# Mutating an antibody Fv against a DUF6884 protein

The target was a DUF6884 domain-containing protein from Methanobacterium.

Target sequence: MKSLCIISCGKKKIWDENPEAGPVKAENLYTGSFTRKCIQYAKKSDFDSWCILSAKYGFLFPDEVVQGQYTECFHNKTSNPITLKNLFLQIKFKELDKCEKITILGGNYYTHMMKKLFSEKEVLNPLNGCKGIGHMMKKLNGLIDTASL

Starting Fv (heavy chain H: and light chain L:, each numbered sequentially): VH: EVQLQESGPSLVKPSQTLSLTCSVTGDSSTSDYWSWIRKFPGNKLEYMGYIFRKDDIEYHPSLKSRISITRDTSKNQHYLQLSSVTTEDTATYYCANIARGYWGEGTLVTVSA VL: DIVLTQSPATLSVTPGDSVSLSCRASQSVNRNLHWYQQKSHESPRLLIKYIFTRASGIPSRFSGSGSGTDFTLSINSVETEDFGMYFCQQMLEFPFTFGGGTKLEIK

The two are predicted to dock like this:
């Protein structure tokens, strides 16, 4: 695996909109428009693999099943989100450190986190420099259009 | 090859401090994750705690008041101190680098009057 | 803490038998369930990671299955070198907990 795309944690989960959804694949976990665009970009691009970051479960590949709703949130420390050191263990056990290039889709918080975890790898954020969610969405739409060619 | 070796006293009296050293040899100079795990009589394993990178430490809640995990990078050594021991602390103690899959050979420590 | 319950406590078998070892978690650990082997006077050895994936150098007679809270380690055609203790471990959240173990012994 040479290239990996990591999609940052979304705010809304499927059970916020449909409490009766039951277990879902990780690719359907987050329902917000930003996350859906990130997934669209990841699927259209030539990454060898992509995964989603979960505040409860860490790195989730698209086919991994999540059983139900959870409250863990990286921006709420009292929710006891998964720790940096546990994410580091997942990187080793899932062999994500065998990738040469890491692409992170998200804000500065997640970019900084990925740079700490993948300290010996090239970590790129195509959305770097954006001033907010609206700017990120616009840039992401442009990236998706280019990837289609 | 990375090798981990625990060392320290095999017998400790109740109320004393148990002190163990983990010596690391081989090509693992850049490891970021060091753990202490113990196995009680009866084969129960307990993850006591770890030190991650320079100073990010996590202790098992039941041990938090009496455990200390430290490191000396110049000696390539990691240390466990467990204060106020009782006979219930009798166990085989392992140091480990879980992220790399390396375990020490373990050292039996008996707490007895 | 997430409690892992292993059963049976002891399995007595003849080499060549196939066996299944059970591990049940008190709450979902998703795929964060690992299996270790520990032979007498040895350190634990990682067998299976993330329910299904054999660690490097582990023979194909070892396999894992399950989901969420119920997990199984299978050994197809037990060899004499396989006798010893087997532990499941969750690494979803600290403290990382182990099951009580299953002893695989010669009949």
């Amino acid at each position: 695996m040479k290239s990996l795309c990591i999609i940052s944690c979304g705010k809304k989960k499927i059970w916020d909109e449909n409490p009766e959804a039951g277990p879902v694949k990780a690719e359907n976990l987050y329902t917000g428009s930003f996350t859906r665009k990130c997934i669209q970009y990841a699927k259209k691009s030539d990454f060898d693999s992509w995964c989603i970051l979960s505040a409860k479960y860490g790195f989730l590949f698209p086919d991994e099943v999540v059983q139900g709703q959870y409250t863990e949130c990286f921006h709420n420390k009292t929710s006891n989100p998964i720790t940096l050191k546990n994410l580091f263990l997942q990187i080793k056990f899932k062999e994500l450190d065998k990738c040469e290039k890491i692409t992170i889709l998200g804000g500065n918080y997640y970019t900084h986190m990925m740079k700490k975890l993948f300290s010996e790898k090239e970590v790129l954020n195509p959305l770097n420099g954006c001033k907010g969610i609206g700017h990120m969405m616009k840039k992401l739409n442009g990236l998706i259009d280019t990837a289609s060619l | 090859e990375v090798q981990l070796q625990e060392s320290g006293p095999s017998l400790v009296k109740p109320s004393q401090t148990l002190s163990l050293t983990c010596s690391v040899t081989g090509d693992s100079s850049t490891s970021d994750y060091w753990s202490w795990i113990r196995k009680f009589p009866g084969n129960k394993l307990e993850y006591m705690g770890y030190i991650f990178r320079k100073d990010d430490i996590e202790y098992h809640p039941s041990l938090k008041s009496r455990i200390s995990i430290t490191r000396d990078t110049s000696k390539n050594q990691h240390y466990l101190q467990l204060s106020s021991v009782t006979t219930e602390d009798t166990a085989t103690y392992y140091c480990a680098n879980i992220a790399r899959g390396y375990w020490g050979e373990g050292t039996l420590v008996t707490v007895s009057a | 803490d997430i409690v892992l319950t292993q059963s049976p406590a002891t399995l007595s078998v003849t080499p060549g038998d196939s066996v299944s070892l059970s591990c049940r978690a008190s709450q979902s650990v998703n795929r964060n369930l690992h299996w270790y082997q520990q032979k007498s006077h040895e350190s634990p050895r990682l067998l299976i990671k993330y329910i299904f994936t054999r660690a490097s150098g582990i023979p194909s007679r070892f396999s894992g299955s399950g989901s969420g809270t119920d997990f199984t380690l299978s050994i197809n055609s037990v060899e004499t070198e396989d006798f010893g203790m087997y532990f499941c471990q969750q690494m979803l959240e600290f403290p990382f907990t182990f099951g009580g173990g299953t002893k695989l012994e010669i009949k």

Every structure and binding outcome described here was predicted by computation, and none was measured.

## Trial 1

H:F52W in CDR-H2 was paired with H:A99P in CDR-H3. The phenylalanine had rested against target K85 and F88, and the alanine against target K92.

Predicted affinity increased over the starting design, and the double mutant became the current lead. H:W52 kept the old contacts and reached target L84, while H:P99 lay across target L89, K92 and F93, although H:D56 lost its salt bridge to target K85. Broader nonpolar contact and a stiffer loop may have helped, but this trial could not separate the two mutations.

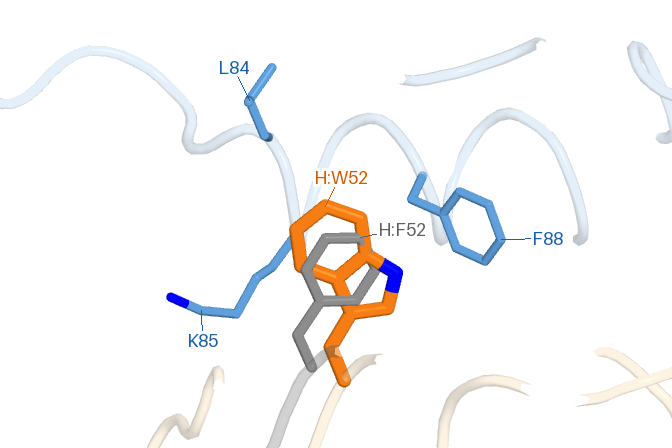
H:F52W beside target L84, K85 and F88, with the old side chain in gray, the new one in orange and target residues in blue. The close-ups each come from a single predicted structure, whose polar contacts are dashed; the text goes by what most predictions agree on, which may be fewer bonds.

## Trial 2

H:R53G removed a CDR-H2 arginine that had leaned on target F88 and hydrogen-bonded to the backbone of target K116.

The mutation was predicted to be strongly deleterious and was dropped. Glycine made no stable contact with the target. Losing the long side chain probably mattered, and glycine may also have loosened the loop.

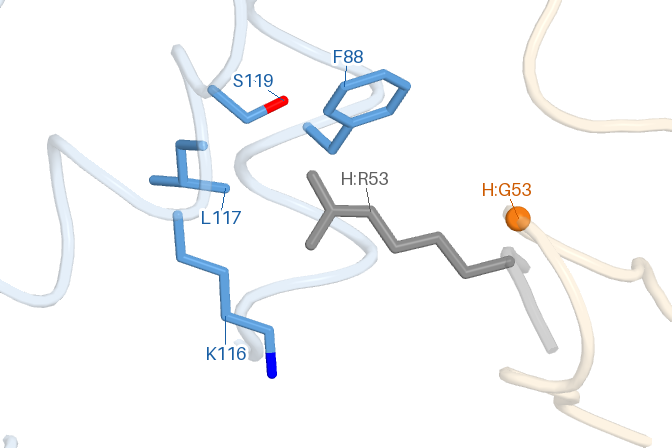
H:R53G with target F88, K116, L117 and S119.

## Trial 3

This trial combined H:D32T in CDR-H1, L:R31S and L:N32R in CDR-L1, and L:E93S in CDR-L3. H:D32 had contacted target F88, and L:R31 had formed a salt bridge with target D63 while resting on target E64. L:N32 and L:E93 had only grazed target Q90 and N86, respectively.

Predicted affinity fell sharply, so the current lead stood. The variant could not be placed reliably on the target, leaving no contacts to explain the loss or single out a mutation.

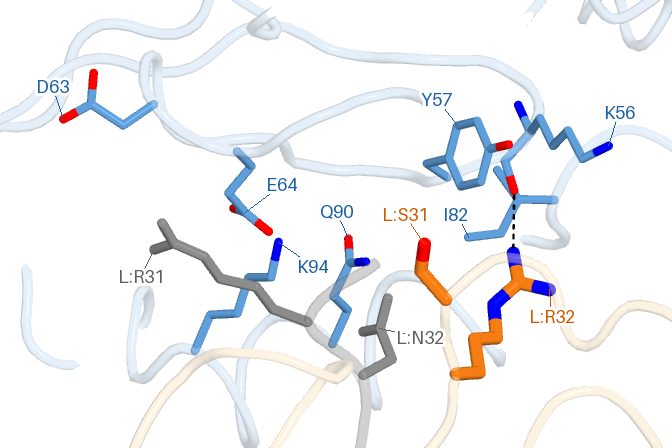
L:N32R and L:R31S near target Y57, D63, E64 and Q90.

## Trial 4

H:Y33R in CDR-H1 was tested with H:P99I in CDR-H3. The tyrosine had covered target F88 and L89, and the proline target L89, K92 and F93.

The pair was expected to hurt binding badly and was discarded. In a shifted pose, H:R33 hydrogen-bonded to the backbone of target K92 and paired with target D97, but sat near the like charge of target K98. H:I99 touched only target F93. Arginine may have been a poor match for the hydrophobic patch, though losing the proline could also have contributed.

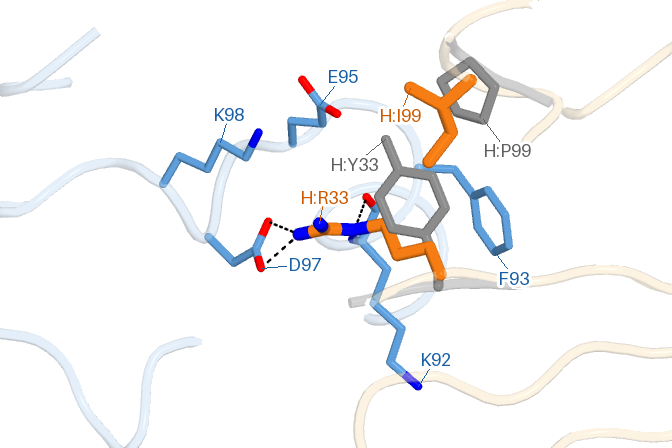
H:Y33R and H:P99I near target K92, F93, D97 and K98, with the old binder overlaid on the new pose.

## Trial 5

L:N30D put a negative charge on a CDR-L1 position that had rested against target Y57.

It was predicted to be beneficial and joined the current lead. L:D30 formed a salt bridge with target K56, and the pose shifted. H:D32 gained a salt bridge to target K92 and L:R31 reached target Y57 and V65, while CDR-H2 lost some contact with target L84 and K85. Better charge pairing with the lysines was the likely benefit.

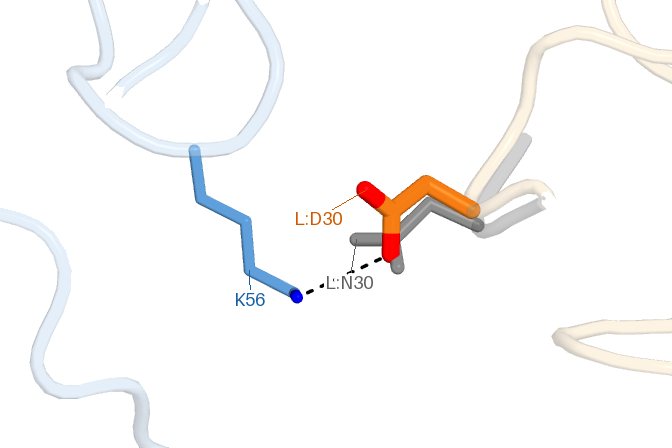
L:N30D and target K56, with the old binder overlaid on the new pose.

## Trial 6

The reversion H:W52F came with L:Y50R in CDR-L2. The tryptophan had touched target K85 and F88. The tyrosine had lain along target Q90, F93 and K94, hydrogen-bonding to the glutamine's backbone.

Predicted affinity decreased, and neither mutation was kept. H:F52 held only target F88. L:R50 kept the tyrosine's neighbours but lost the hydrogen bond and brought a positive charge close to target K94, and the L:D30 salt bridge also disappeared. Repulsion was a plausible cause, though it was not tested alone.

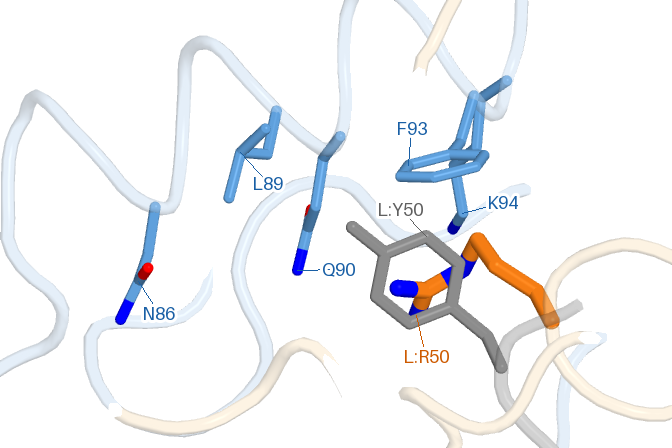
L:Y50R with target Q90, F93 and K94.

## Trial 7

H:W52L placed a smaller hydrophobic residue where the tryptophan had met target K85 and F88.

The change was predicted to be neutral, and the current lead kept its tryptophan. Leucine still touched target F88, which H:D32 now contacted too, and H:R53 hydrogen-bonded to the backbone of target L117. A large aromatic ring seemed unnecessary here.

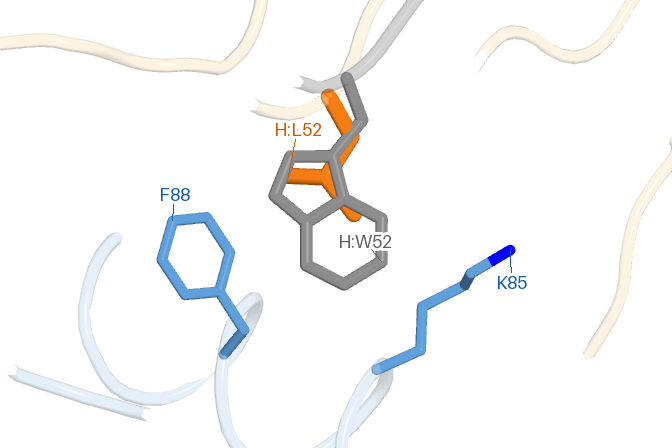
H:W52L beside target K85 and F88.

## Trial 8

H:S29D in CDR-H1 was combined with L:R31L in CDR-L1 and with L:I51V and L:T53S in CDR-L2. H:S29 had brushed target K92, and L:R31 had leaned on target Y57 while hydrogen-bonding to the backbone of target V65. Neither CDR-L2 residue had made a lasting contact.

Together they were expected to help, and all four entered the current lead. H:D29 formed a salt bridge with target K92, despite lying near the acidic target D97. L:L31 stayed against target Y57 without the hydrogen bond, L:V51 remained out of contact, and L:S53 grazed target E64. The salt bridge was a reasonable explanation, but no mutation could be credited individually.

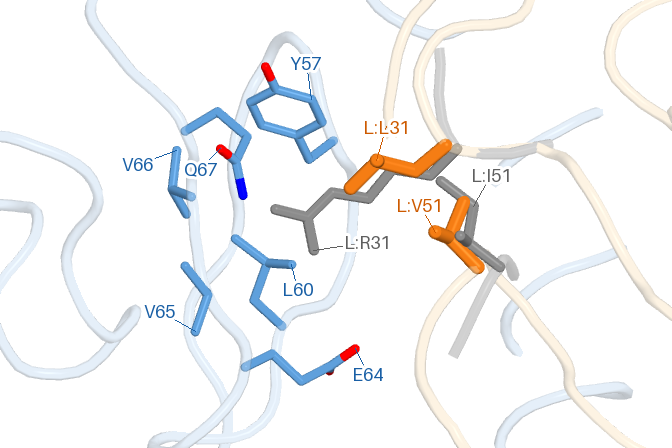
L:R31L and L:I51V with target Y57, E64, V65 and Q67.

## Trial 9

H:I98E introduced an acid at a CDR-H3 position that had only skimmed target F93.

This was predicted to be deleterious, so isoleucine stayed. Glutamate found no stable partner on the target, and both H:D29 and H:S31 lost their bonds to target K92. The cost appeared indirect, perhaps through a disturbance of CDR-H1.

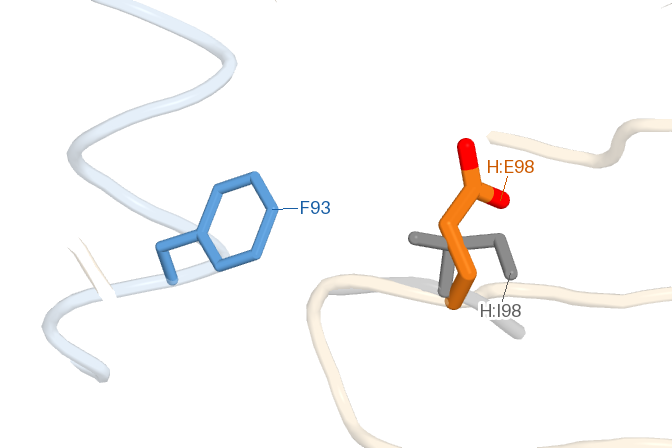
H:I98E and target F93.

## Trial 10

L:M91I altered the CDR-L3 methionine that had nestled against target L89 and F93.

A large drop in predicted affinity followed, and the mutation was rejected. Isoleucine retained only target F93, the pose shifted, and H:D29 and H:S31 let go of target K92. Hydrophobicity alone was apparently not enough: flexible methionine probably fitted a space that shorter, β-branched isoleucine could not.

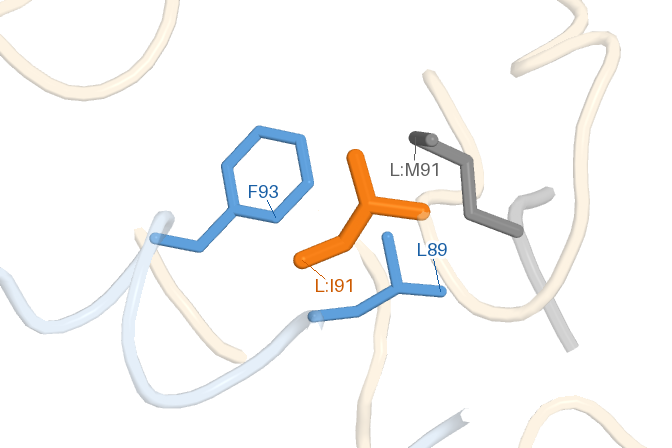
L:M91I beside target L89 and F93.

## Trial 11

H:Y33K, H:Y50D, H:R100I and L:L31V were made together. H:Y33 had contacted target L89 and K92, H:Y50 in CDR-H2 had hydrogen-bonded to target K85, and L:L31 had touched target Y57. H:R100 in CDR-H3 had bonded to the backbone of target K92 and paired with target D97, though close to the positive charges of target K92 and K98.

The set was expected to hurt severely, and the current lead was unchanged. H:K33 kept only target L89, H:D50 lost contact, and H:I100 merely brushed target K92 and K98, while L:V31 still met target Y57. The lost polar bonds and a charge beside target L89 could each have contributed.

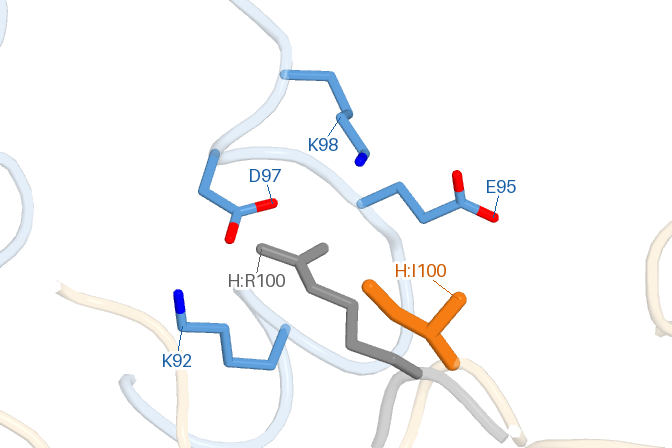
H:R100I with target K92, E95, D97 and K98.

## Trial 12

H:Y33V shortened the CDR-H1 side chain that had rested on target L89 and K92.

Predicted affinity was essentially unchanged, and tyrosine was retained. Valine scarcely reached target L89, while H:W52 regained contact with target K85. The ring thus seemed dispensable, suggesting that trials 4 and 11 had suffered from the added charge or from their other mutations.

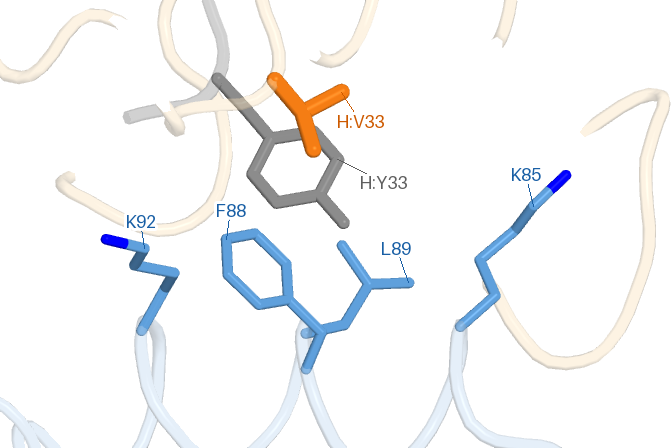
H:Y33V near target K85, F88, L89 and K92.

## Trial 13

H:T30P in CDR-H1 accompanied a repeat of H:I98E. The threonine had made no stable target contact, and the isoleucine had lightly touched target F93.

The combination was predicted to be deleterious and was set aside. Neither new residue engaged the target, and H:D29 and H:S31 again lost target K92. The resemblance to trial 9 suggested that glutamate caused the loss and that proline did not repair it.

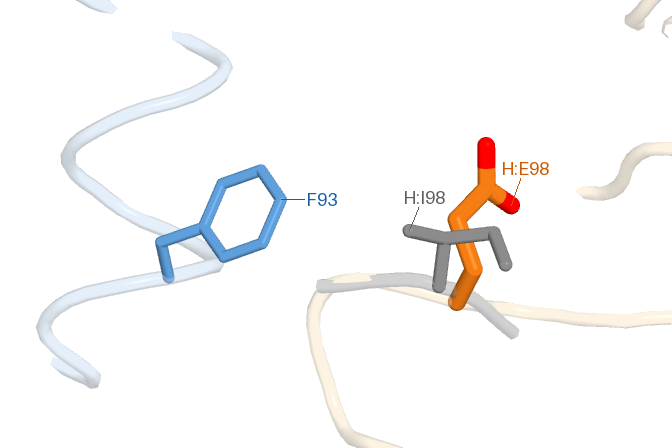
H:I98E shown with target F93.

## Trial 14

H:W52L was paired with the reversion H:P99A. The tryptophan had contacted target F88, and the proline target K92 and F93.

Predicted affinity decreased, leaving the current lead in place. Both replacements kept those contacts, yet the bonds from H:D29 and H:S31 to target K92 were lost. Since H:W52L alone had been neutral, albeit in an earlier lead, alanine was the likelier cause. Proline may have held CDR-H3 in a shape that supported the neighbouring contacts.

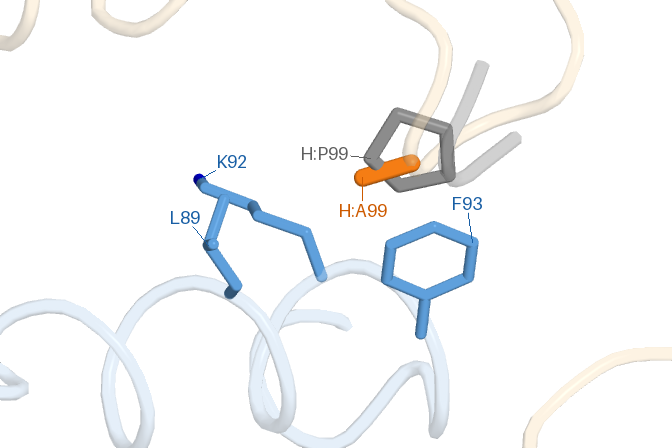
H:P99A with target L89, K92 and F93.

## Trial 15

L:L92M changed a CDR-L3 residue whose backbone had hydrogen-bonded to target N86.

It was expected neither to help nor to hurt, and was not carried forward. Methionine preserved the bond, probably because a main-chain contact depends little on which of two similar side chains is present.

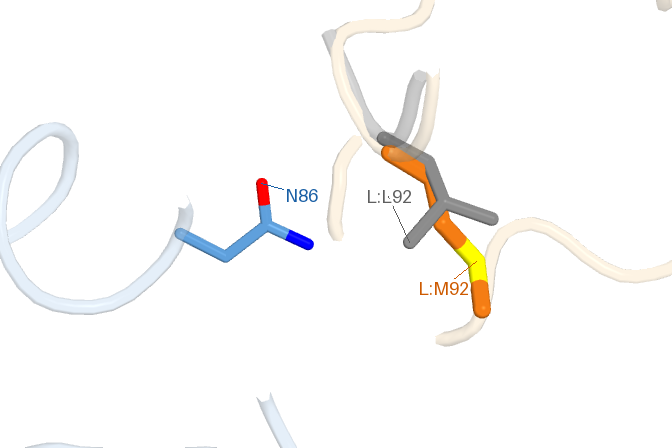
L:L92M beside target N86.

## The final design and what the target favored

The best design was the lead from trial 8, with predicted affinity far above that of the start. It carried H:S29D, H:F52W, H:A99P, L:N30D, L:R31L, L:I51V and L:T53S.

Final sequence: VH: EVQLQESGPSLVKPSQTLSLTCSVTGDSDTSDYWSWIRKFPGNKLEYMGYIWRKDDIEYHPSLKSRISITRDTSKNQHYLQLSSVTTEDTATYYCANIPRGYWGEGTLVTVSA VL: DIVLTQSPATLSVTPGDSVSLSCRASQSVDLNLHWYQQKSHESPRLLIKYVFSRASGIPSRFSGSGSGTDFTLSINSVETEDFGMYFCQQMLEFPFTFGGGTKLEIK

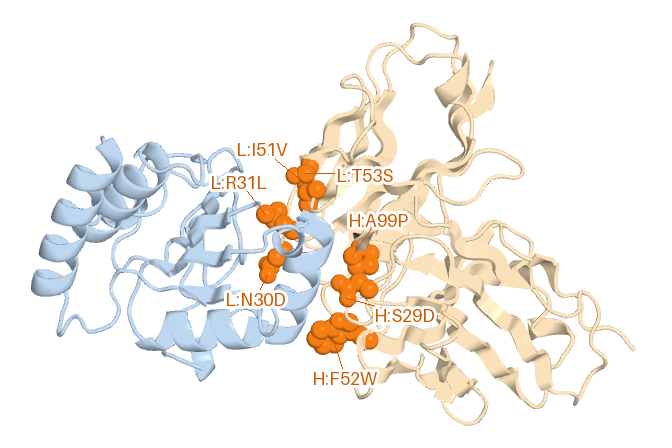
The whole final complex, with the target in pale blue, the binder in pale orange and side chains that differ from the start as orange spheres.

The predictions favored nonpolar cover for the helical patch of target F88, L89 and F93. Methionine at L:91 had the clearest support, while proline at H:99 and tyrosine at L:50 were supported only by combined mutations. H:52 accepted tryptophan or leucine, H:33 tyrosine or valine, and L:92 leucine or methionine.

Around that patch, they favored acids facing lysines: L:D30 at target K56, H:D29 and H:D32 at target K92, and H:D56 and H:E58 at target K85. Of these, only L:D30 was tested alone. H:R100 supplied the reverse pairing with target D97. Arginine was also much preferred to glycine at H:53 when tested, although it was not among the final contacts.

The predictions argued against isoleucine at L:91, glycine at H:53 and glutamate at H:98. Less directly, they disfavored positive charge at H:33 or L:50, and changes that pulled CDR-H1 away from target K92.